The target was a type II toxin-antitoxin system toxin of the PemK/MazF family, with the sequence: MKNKRGEIWYLEINGKRRPVVIISNDNMVVELDRLVATVTSQKARNEFDVVLEDWEKAGLTKPSVVRCSKINTVHYKELLYKIGKLQEQDLERVIKTIRSYF

The starting binder was a nanobody of 117 residues: QLQLVESGGGLVQAGGSMRLSCAASGSTLSGFTGWHRQAPGKQRELVAAIHRDVTQYDDSVKGRFTISRDNTKNTVYLQMNSLKVEDTAVYYCARIEDYYDDDNLYWGQGTQVTVSS

A model of the two together, with the target as the first chain:
């Protein structure tokens, strides 16, 4: 199944189109849904926002932040365009921060 | 204001080839450009897209269709080879100029592709 953890996609959530990063575990072989966190070009606001170090290598066009508290479940068909993929260091920081949010 | 002008559609025999063009005015091709298609009675579906060095294809067209970009002409192409009757649809060009904005998805008017057996 495509749409793996760390991939950055463009999609529509609640009537708004925006980049997101897939954070759900790839081991769910038959799962049609993905858990995603919002990616924004706005500055970090609190400790649950991760400033991406390698945003350009990830395929993003601006310095970017993952808002680890802005999590949604989406159906895989709602993922419209692939932007890229987080570099491993940034993905590790995102997942660590998500764990600390809960 | 971004405008998208599609061209290249028409009638083609199965097994043939056709190239669609999507010329953009009012911006550069630094964002996403994608080709979607809608066959009668079906939902519009993504066919191929290009962003920077990343391309993506629907499984039904892999190996037959190629998306490419010419930045000097601000144009994205869809080369369609080994066409099948099932490829018959209206093909739409879509573009996202700045994917950090909520309201930045633009569509062309569509061009008919008809594949006869």
């Amino acid at each position: 199944m495509k749409n793996k953890r760390g991939e950055i996609w463009y999609l529509e959530i609640n009537g708004k189109r925006r980049p997101v990063v897939i954070i759900s575990n790839d081991n769910m072989v038959v799962e049609l849904d993905r858990l995603v966190a919002t990616v924004t070009s706005q500055k970090a606001r609190n400790e649950f926002d991760v400033v991406l170090e390698d945003w350009e290598k990830a395929g993003l066009t601006k310095p970017s932040v993952v808002r680890c508290s802005k999590i949604n479940t989406v159906h895989y068909k709602e993922l419209l365009y692939k932007i890229g993929k987080l570099q491993e260091q940034d993905l590790e920081r995102v997942i660590k921060t998500i764990r600390s949010y809960f | 204001q971004l405008q998208l002008v599609e061209s290249g559609g028409g009638l083609v025999q199965a097994g043939g080839s056709m190239r669609l063009s999507c010329a953009a005015s009012g911006s550069t091709l630094s964002g996403f450009t994608g080709w979607h298609r809608q066959a009668p009675g079906k939902q519009r579906e993504l066919v191929a897209a290009i962003h920077r060095d990343v391309t993506q294809y629907d499984d039904s067209v892999k190996g037959r269709f190629t998306i490419s970009r010419d930045n000097t002409k601000n144009t994205v192409y869809l080369q369609m080879n080994s066409l099948k009757v099932e490829d018959t649809a209206v093909y739409y060009c879509a573009r996202i100029e700045d994917y950090y904005d909520d309201d930045n998805l633009y569509w062309g008017q569509g061009t008919q592709v008809t594949v006869s057996s």

The site comprised target strands bearing Tyr10, Arg17, Pro19 and Leu80 to Ile83, together with the loop from Gly59 to Lys62. Binder residues Phe32, His36, Leu46, Ala49 and Ile96 surrounded target Tyr81, CDR2 hydrogen-bonded to the target backbone, and CDR3 reached target Pro19 and Lys62. Numbering is sequential along each chain and follows no antibody scheme. All structures and outcomes came from computational prediction, and none was measured.

Serine in place of His51 left predicted binding about on par with the starting design. The histidine had packed against target Ile83 and hydrogen-bonded to the Gly59 backbone. Serine bonded to the Ile83 backbone instead, perhaps compensating. The starting sequence remained the working design.

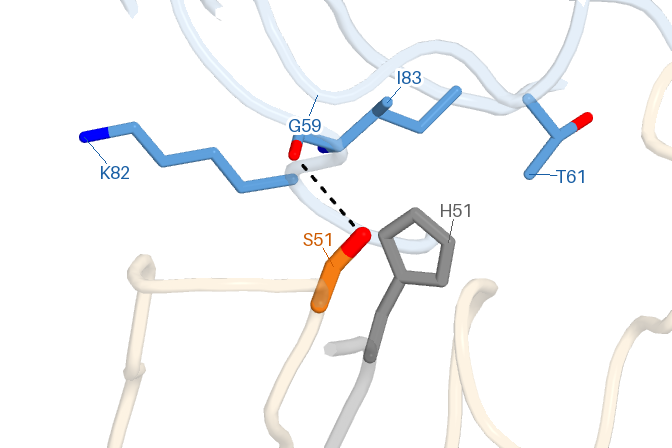
Serine (orange) in place of His51 (gray), with target Gly59, Thr61, Lys82 and Ile83 (blue). These views use one predicted model apiece and draw its polar contacts as dashes; the text counts only contacts that most of the models share.

For serine in place of Asn104 and phenylalanine in place of Leu105, the prediction was improved binding. Position 104 made no lasting contact before or after, whereas the new ring kept leucine's contact with target Arg17 and added Tyr10. Broader packing may have helped, although neither substitution was tested alone. This mutant became the working design.

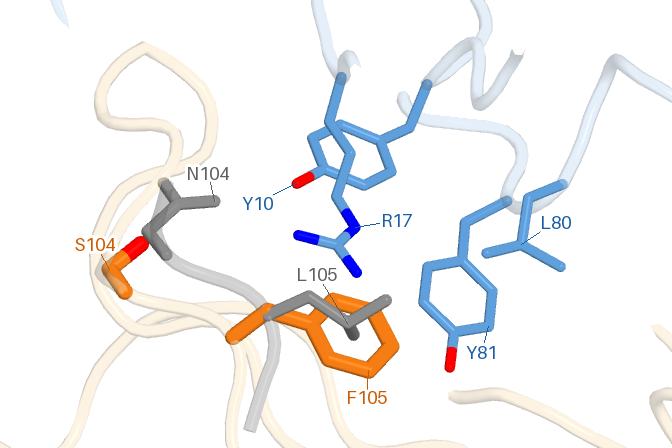
Serine in place of Asn104 and phenylalanine in place of Leu105, with target Tyr10, Arg17 and Tyr81.

Given methionine in place of Gln56, the mutant was expected to bind far less well than the working design. Methionine lay against target Trp9, Tyr81 and Lys82 but lacked the amide that had hydrogen-bonded to the backbone of Leu80 and Lys82. Nonpolar packing apparently could not replace those bonds.

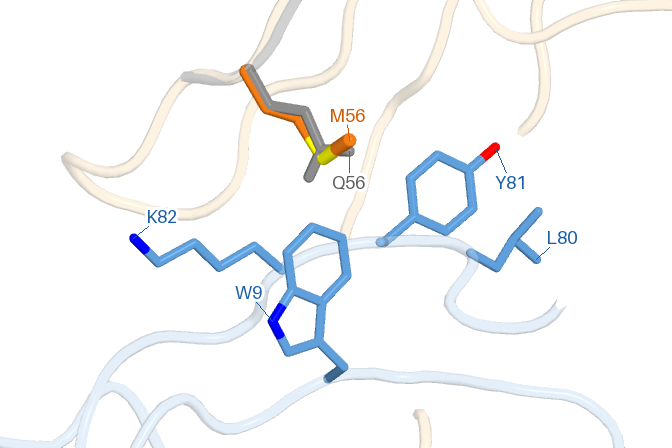
Methionine in place of Gln56, with target Trp9 and Leu80 to Lys82.

With valine in place of Phe32, modelled binding appeared enhanced. The ring had touched target Tyr81, Lys82 and Ile83, while valine touched only Tyr81. The contacts alone did not explain the gain, though a smaller side chain may have eased crowding. Valine was carried forward.

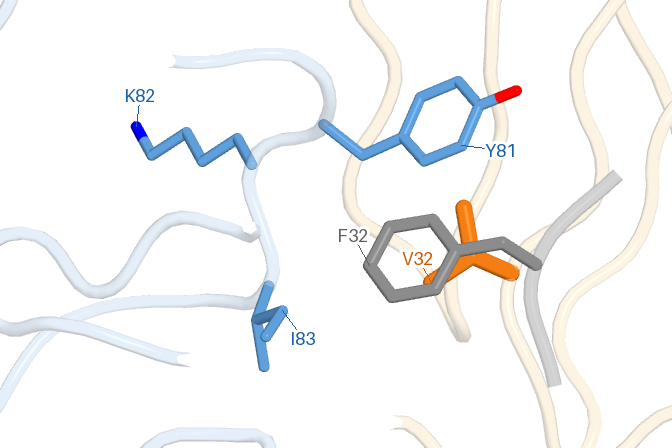
Valine in place of Phe32, with target Tyr81 to Ile83.

When serine was put in place of Phe105, binding was predicted to be comparable to that of the working design. Packing against target Tyr10, Arg17 and Tyr81 dwindled to a glancing contact with Arg17. The ring thus seemed dispensable here, which cautioned against crediting it with the earlier gain. The working design kept phenylalanine.

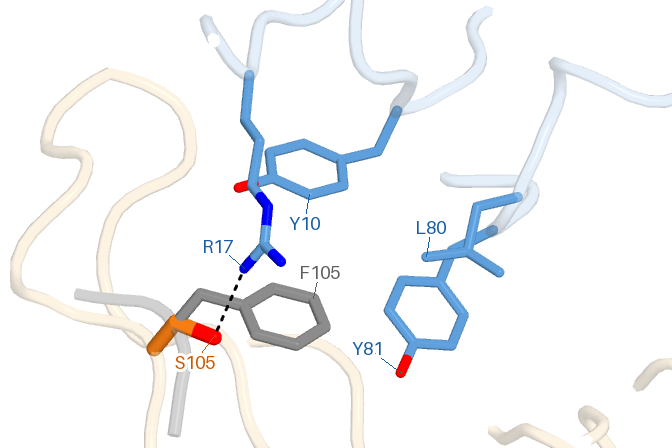
Serine in place of Phe105, with target Tyr10, Arg17 and Tyr81.

The computed effect of aspartate in place of Tyr99 on binding was roughly neutral. Aspartate gave up contact with target Pro19, Gly59 and Ile83, but added hydrogen bonds to Tyr10 and Thr61. These polar interactions plausibly offset the lost packing. Tyrosine was retained.

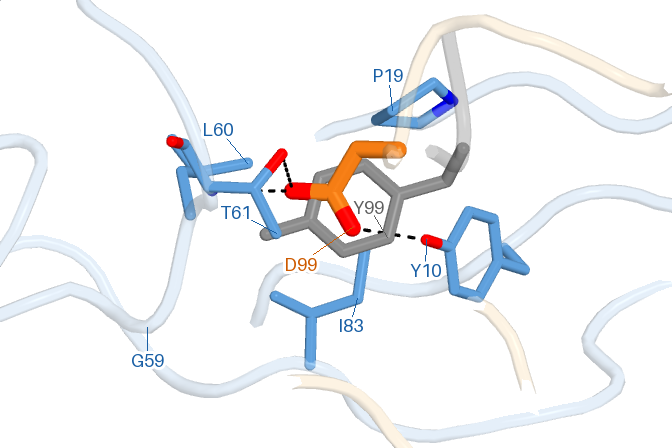
Aspartate in place of Tyr99, with target Tyr10, Pro19, Thr61 and Ile83.

Tyrosine in place of Ala94 made the mutant far inferior to the working design in predicted binding. Alanine had only grazed target Tyr81, and tyrosine packed against it. However, binder Leu46 lost target Leu80, and binder Tyr99 lost its bonds to the target backbone, suggesting that the added bulk disturbed the wider fit.

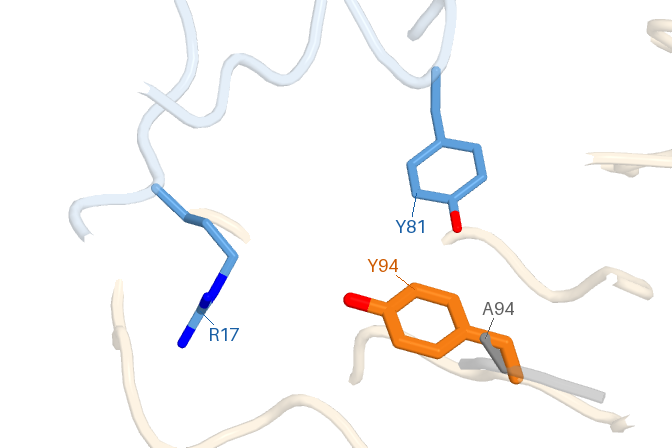
Tyrosine in place of Ala94, with target Arg17 and Tyr81.

For isoleucine in place of Ser30 and glycine in place of Asp98, the prediction was weakened binding. The serine had brushed target Thr61 and the aspartate had formed a salt bridge with target Lys62, whereas neither replacement held a contact. Losing the charge pair was a plausible cause, but the two substitutions were not separated, and neither was kept.

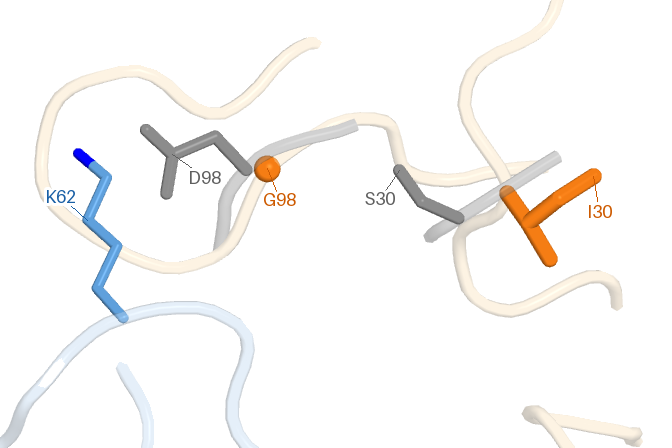
Isoleucine in place of Ser30 and glycine in place of Asp98, with target Lys62.

Given leucine in place of Ile96, the mutant was expected to roughly equal the working design in binding. Both isomers rested against target Tyr10 and Tyr81, so the branching of this aliphatic side chain seemed to matter little. Isoleucine stayed.

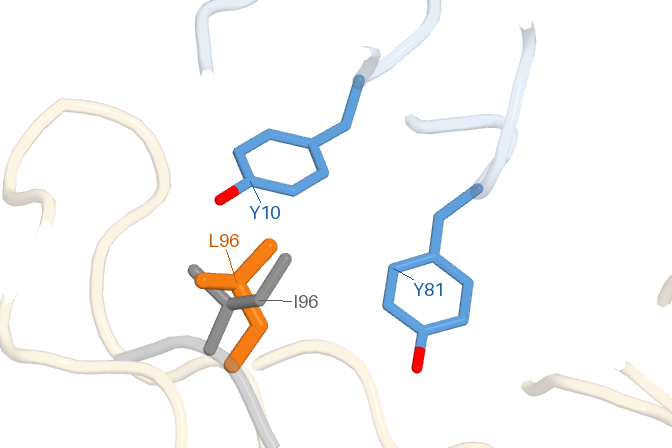
Leucine in place of Ile96, with target Tyr10 and Tyr81.

With arginine in place of Val32, modelled binding appeared greatly diminished. Arginine abandoned target Tyr81 and hydrogen-bonded to the backbone of Gly59 and Ile83. The binder shifted, and its His36 and Leu46 lost their hydrogen bond and packing, respectively, with target Tyr81. A long, charged side chain presumably did not suit this largely nonpolar cluster.

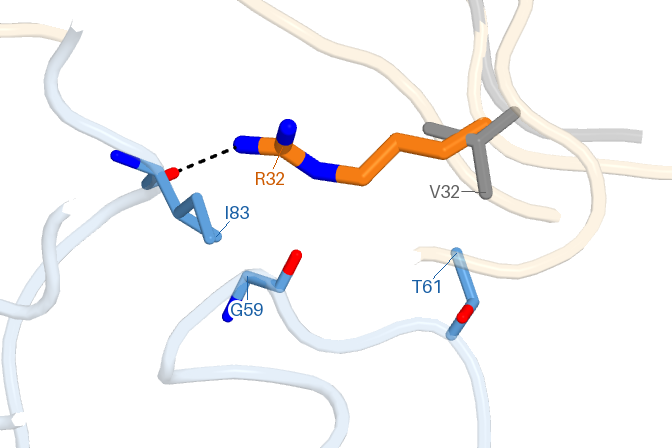
Arginine in place of Val32, with target Gly59, Thr61 and Ile83 and the old binder laid onto the new pose.

When lysine was put in place of Tyr99, binding was predicted to be much poorer. Lysine kept none of the tyrosine's contacts, including those with target Tyr10, Pro19, Leu60 and Ile83. The salt bridge from binder Asp98 to target Lys62 also disappeared, possibly because another positive charge was unwelcome nearby.

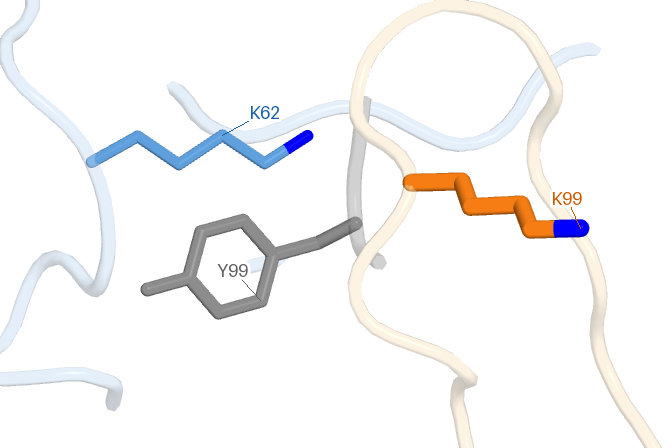
Lysine in place of Tyr99, with target Lys62 and the old binder laid onto the new pose.

The computed effect of asparagine in place of Gly34 and aspartate in place of Tyr57 on binding was strongly negative. The original residues had only skimmed target Tyr81 and Met1, respectively. The mutant could not be placed reliably on the target, so contacts offered no explanation and neither substitution could be singled out.

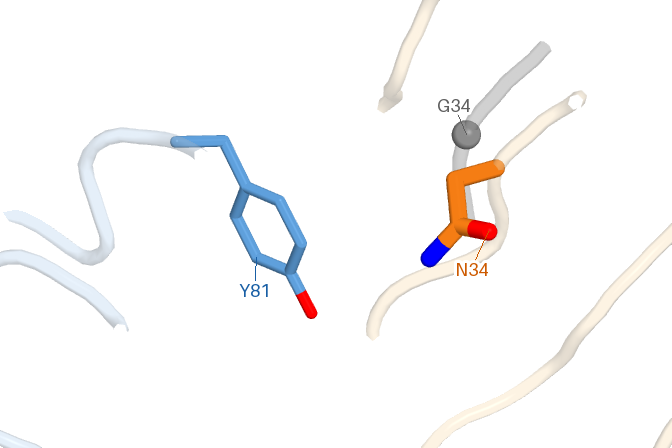
Asparagine in place of Gly34, with target Tyr81.

Arginine in place of Tyr99, with phenylalanine in place of Tyr100, made the mutant inferior to the working design in predicted binding. Arginine sat near the like charge of target Lys62, whose salt bridge to binder Asp98 was again lost. Phenylalanine touched only target Pro19 and Leu60 and could not form tyrosine's hydrogen bond to Ser64. Repulsion would fit the earlier lysine result, though the arginine was not tested alone.

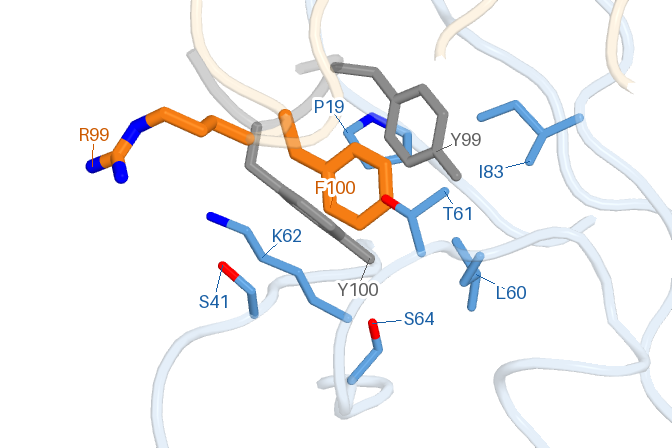
Arginine in place of Tyr99 and phenylalanine in place of Tyr100, with target Pro19, Leu60, Lys62 and Ser64.

For lysine in place of Val54 and proline in place of Tyr100, the prediction was greatly weakened binding. Valine had touched target Lys82, and tyrosine had covered target Pro19, Val39 to Ser41, and Lys62. No dependable model of the complex emerged, so repulsion by the lysine and distortion of CDR3 by the proline remained conjectures.

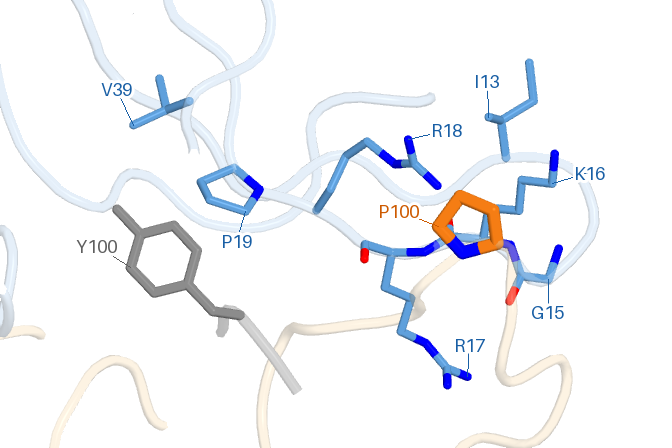
Proline in place of Tyr100, laid onto the earlier design's pose, with target Gly15 to Pro19 and Val39.

Given leucine in place of Gln56 and lysine in place of Tyr57, binding was expected to fall far short of that of the working design. Leucine packed against target Met1 and Trp9, while lysine found no stable partner. As with methionine, the bonds to the backbone of target Leu80 and Lys82 vanished, again suggesting a need for the amide, although the lysine may have contributed.

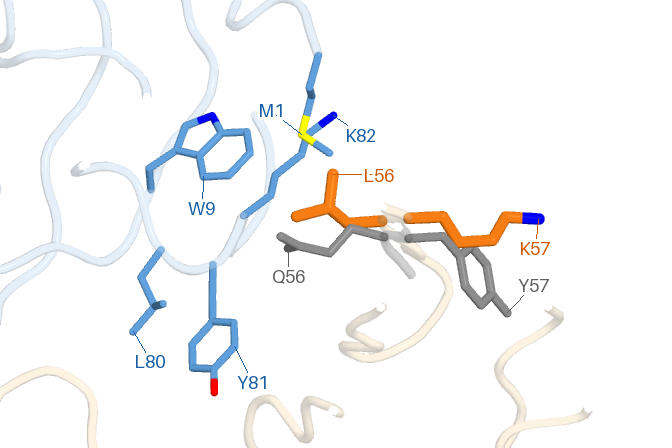
Leucine in place of Gln56 and lysine in place of Tyr57, with target Met1, Trp9 and Leu80 to Lys82.

With leucine in place of Tyr100, modelled binding appeared essentially unaffected. Leucine touched only target Lys62, giving up the rest of the ring's packing and its hydrogen bond to target Ser64. The contacts did not explain this tolerance, and the working design was unchanged.

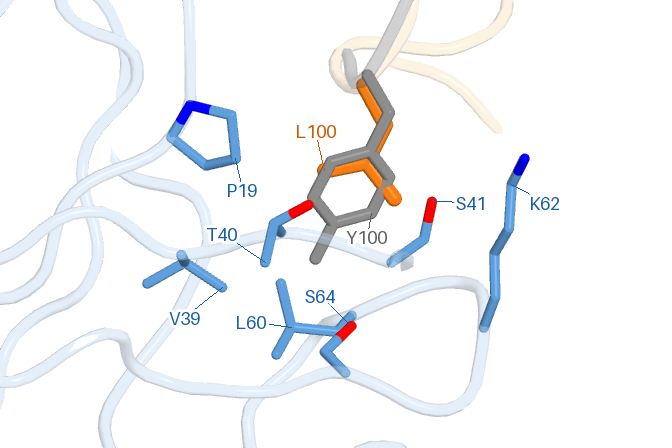
Leucine in place of Tyr100, with target Pro19, Val39 to Ser41, Lys62 and Ser64.

When valine was put in place of Tyr99 and phenylalanine in place of Tyr100, binding was predicted to be better. Valine preserved packing against target Tyr10, Pro19 and Ile83, while phenylalanine kept its predecessor's packing and added target Leu60. The hydrogen bonds of both tyrosines were lost, but binder Asp102 gained a salt bridge with target Arg17. Because the same phenylalanine had accompanied arginine in a poorer mutant, valine was the more suitable neighbour, though the gain over the working design belonged to the pair. Both were adopted.

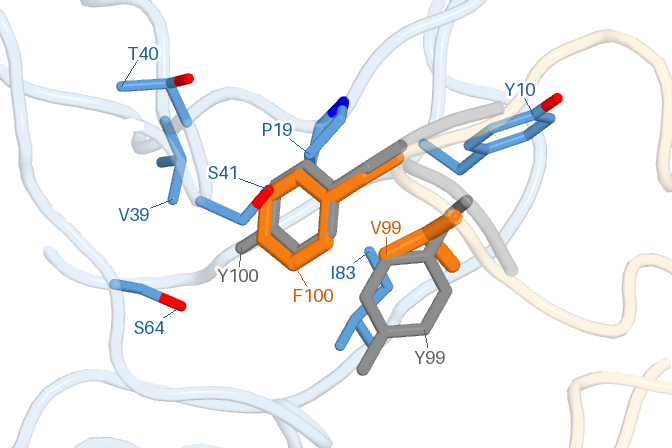
Valine in place of Tyr99 and phenylalanine in place of Tyr100, with target Tyr10, Pro19, Val39 and Ile83.

The best design overall carried Val32, Val99, Phe100, Ser104 and Phe105. Its interface was modelled with confidence, and it was predicted to bind far better than the starting nanobody.

Its sequence was: QLQLVESGGGLVQAGGSMRLSCAASGSTLSGVTGWHRQAPGKQRELVAAIHRDVTQYDDSVKGRFTISRDNTKNTVYLQMNSLKVEDTAVYYCARIEDVFDDDSFYWGQGTQVTVSS

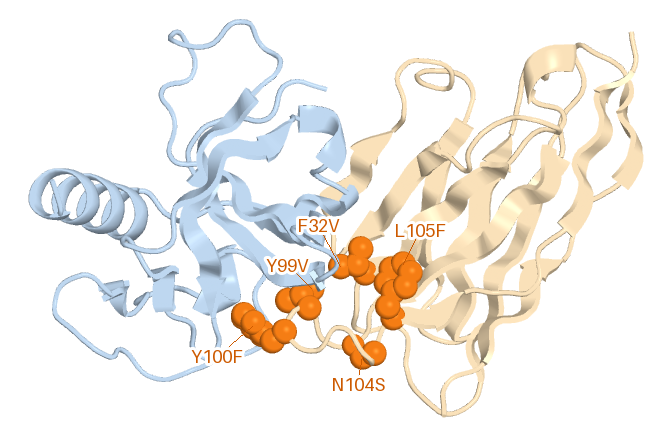
The final complex, with the target in pale blue, the binder in pale orange and side chains that differ from the start as orange spheres.

Taken together, the predictions favoured a binder that enclosed target Tyr81 without crowding it, using a compact valine at position 32, a small alanine at 94 and isoleucine or leucine at 96, alongside framework His36 and Leu46. They also favoured binder Gln56, whose amide bonded to the target backbone, and, less certainly, an acidic residue at 98 opposite target Lys62. Around target Pro19, the nonpolar binder pair Val99 and Phe100 fared best, while positions 51, 100 and 105 each tolerated a smaller side chain. The substitutions to avoid were a positive charge at 99, arginine at 32, tyrosine at 94 and a nonpolar residue at 56. The paired substitutions at 34 and 57, and at 54 and 100, were also strongly disfavoured, although their individual effects remained unresolved.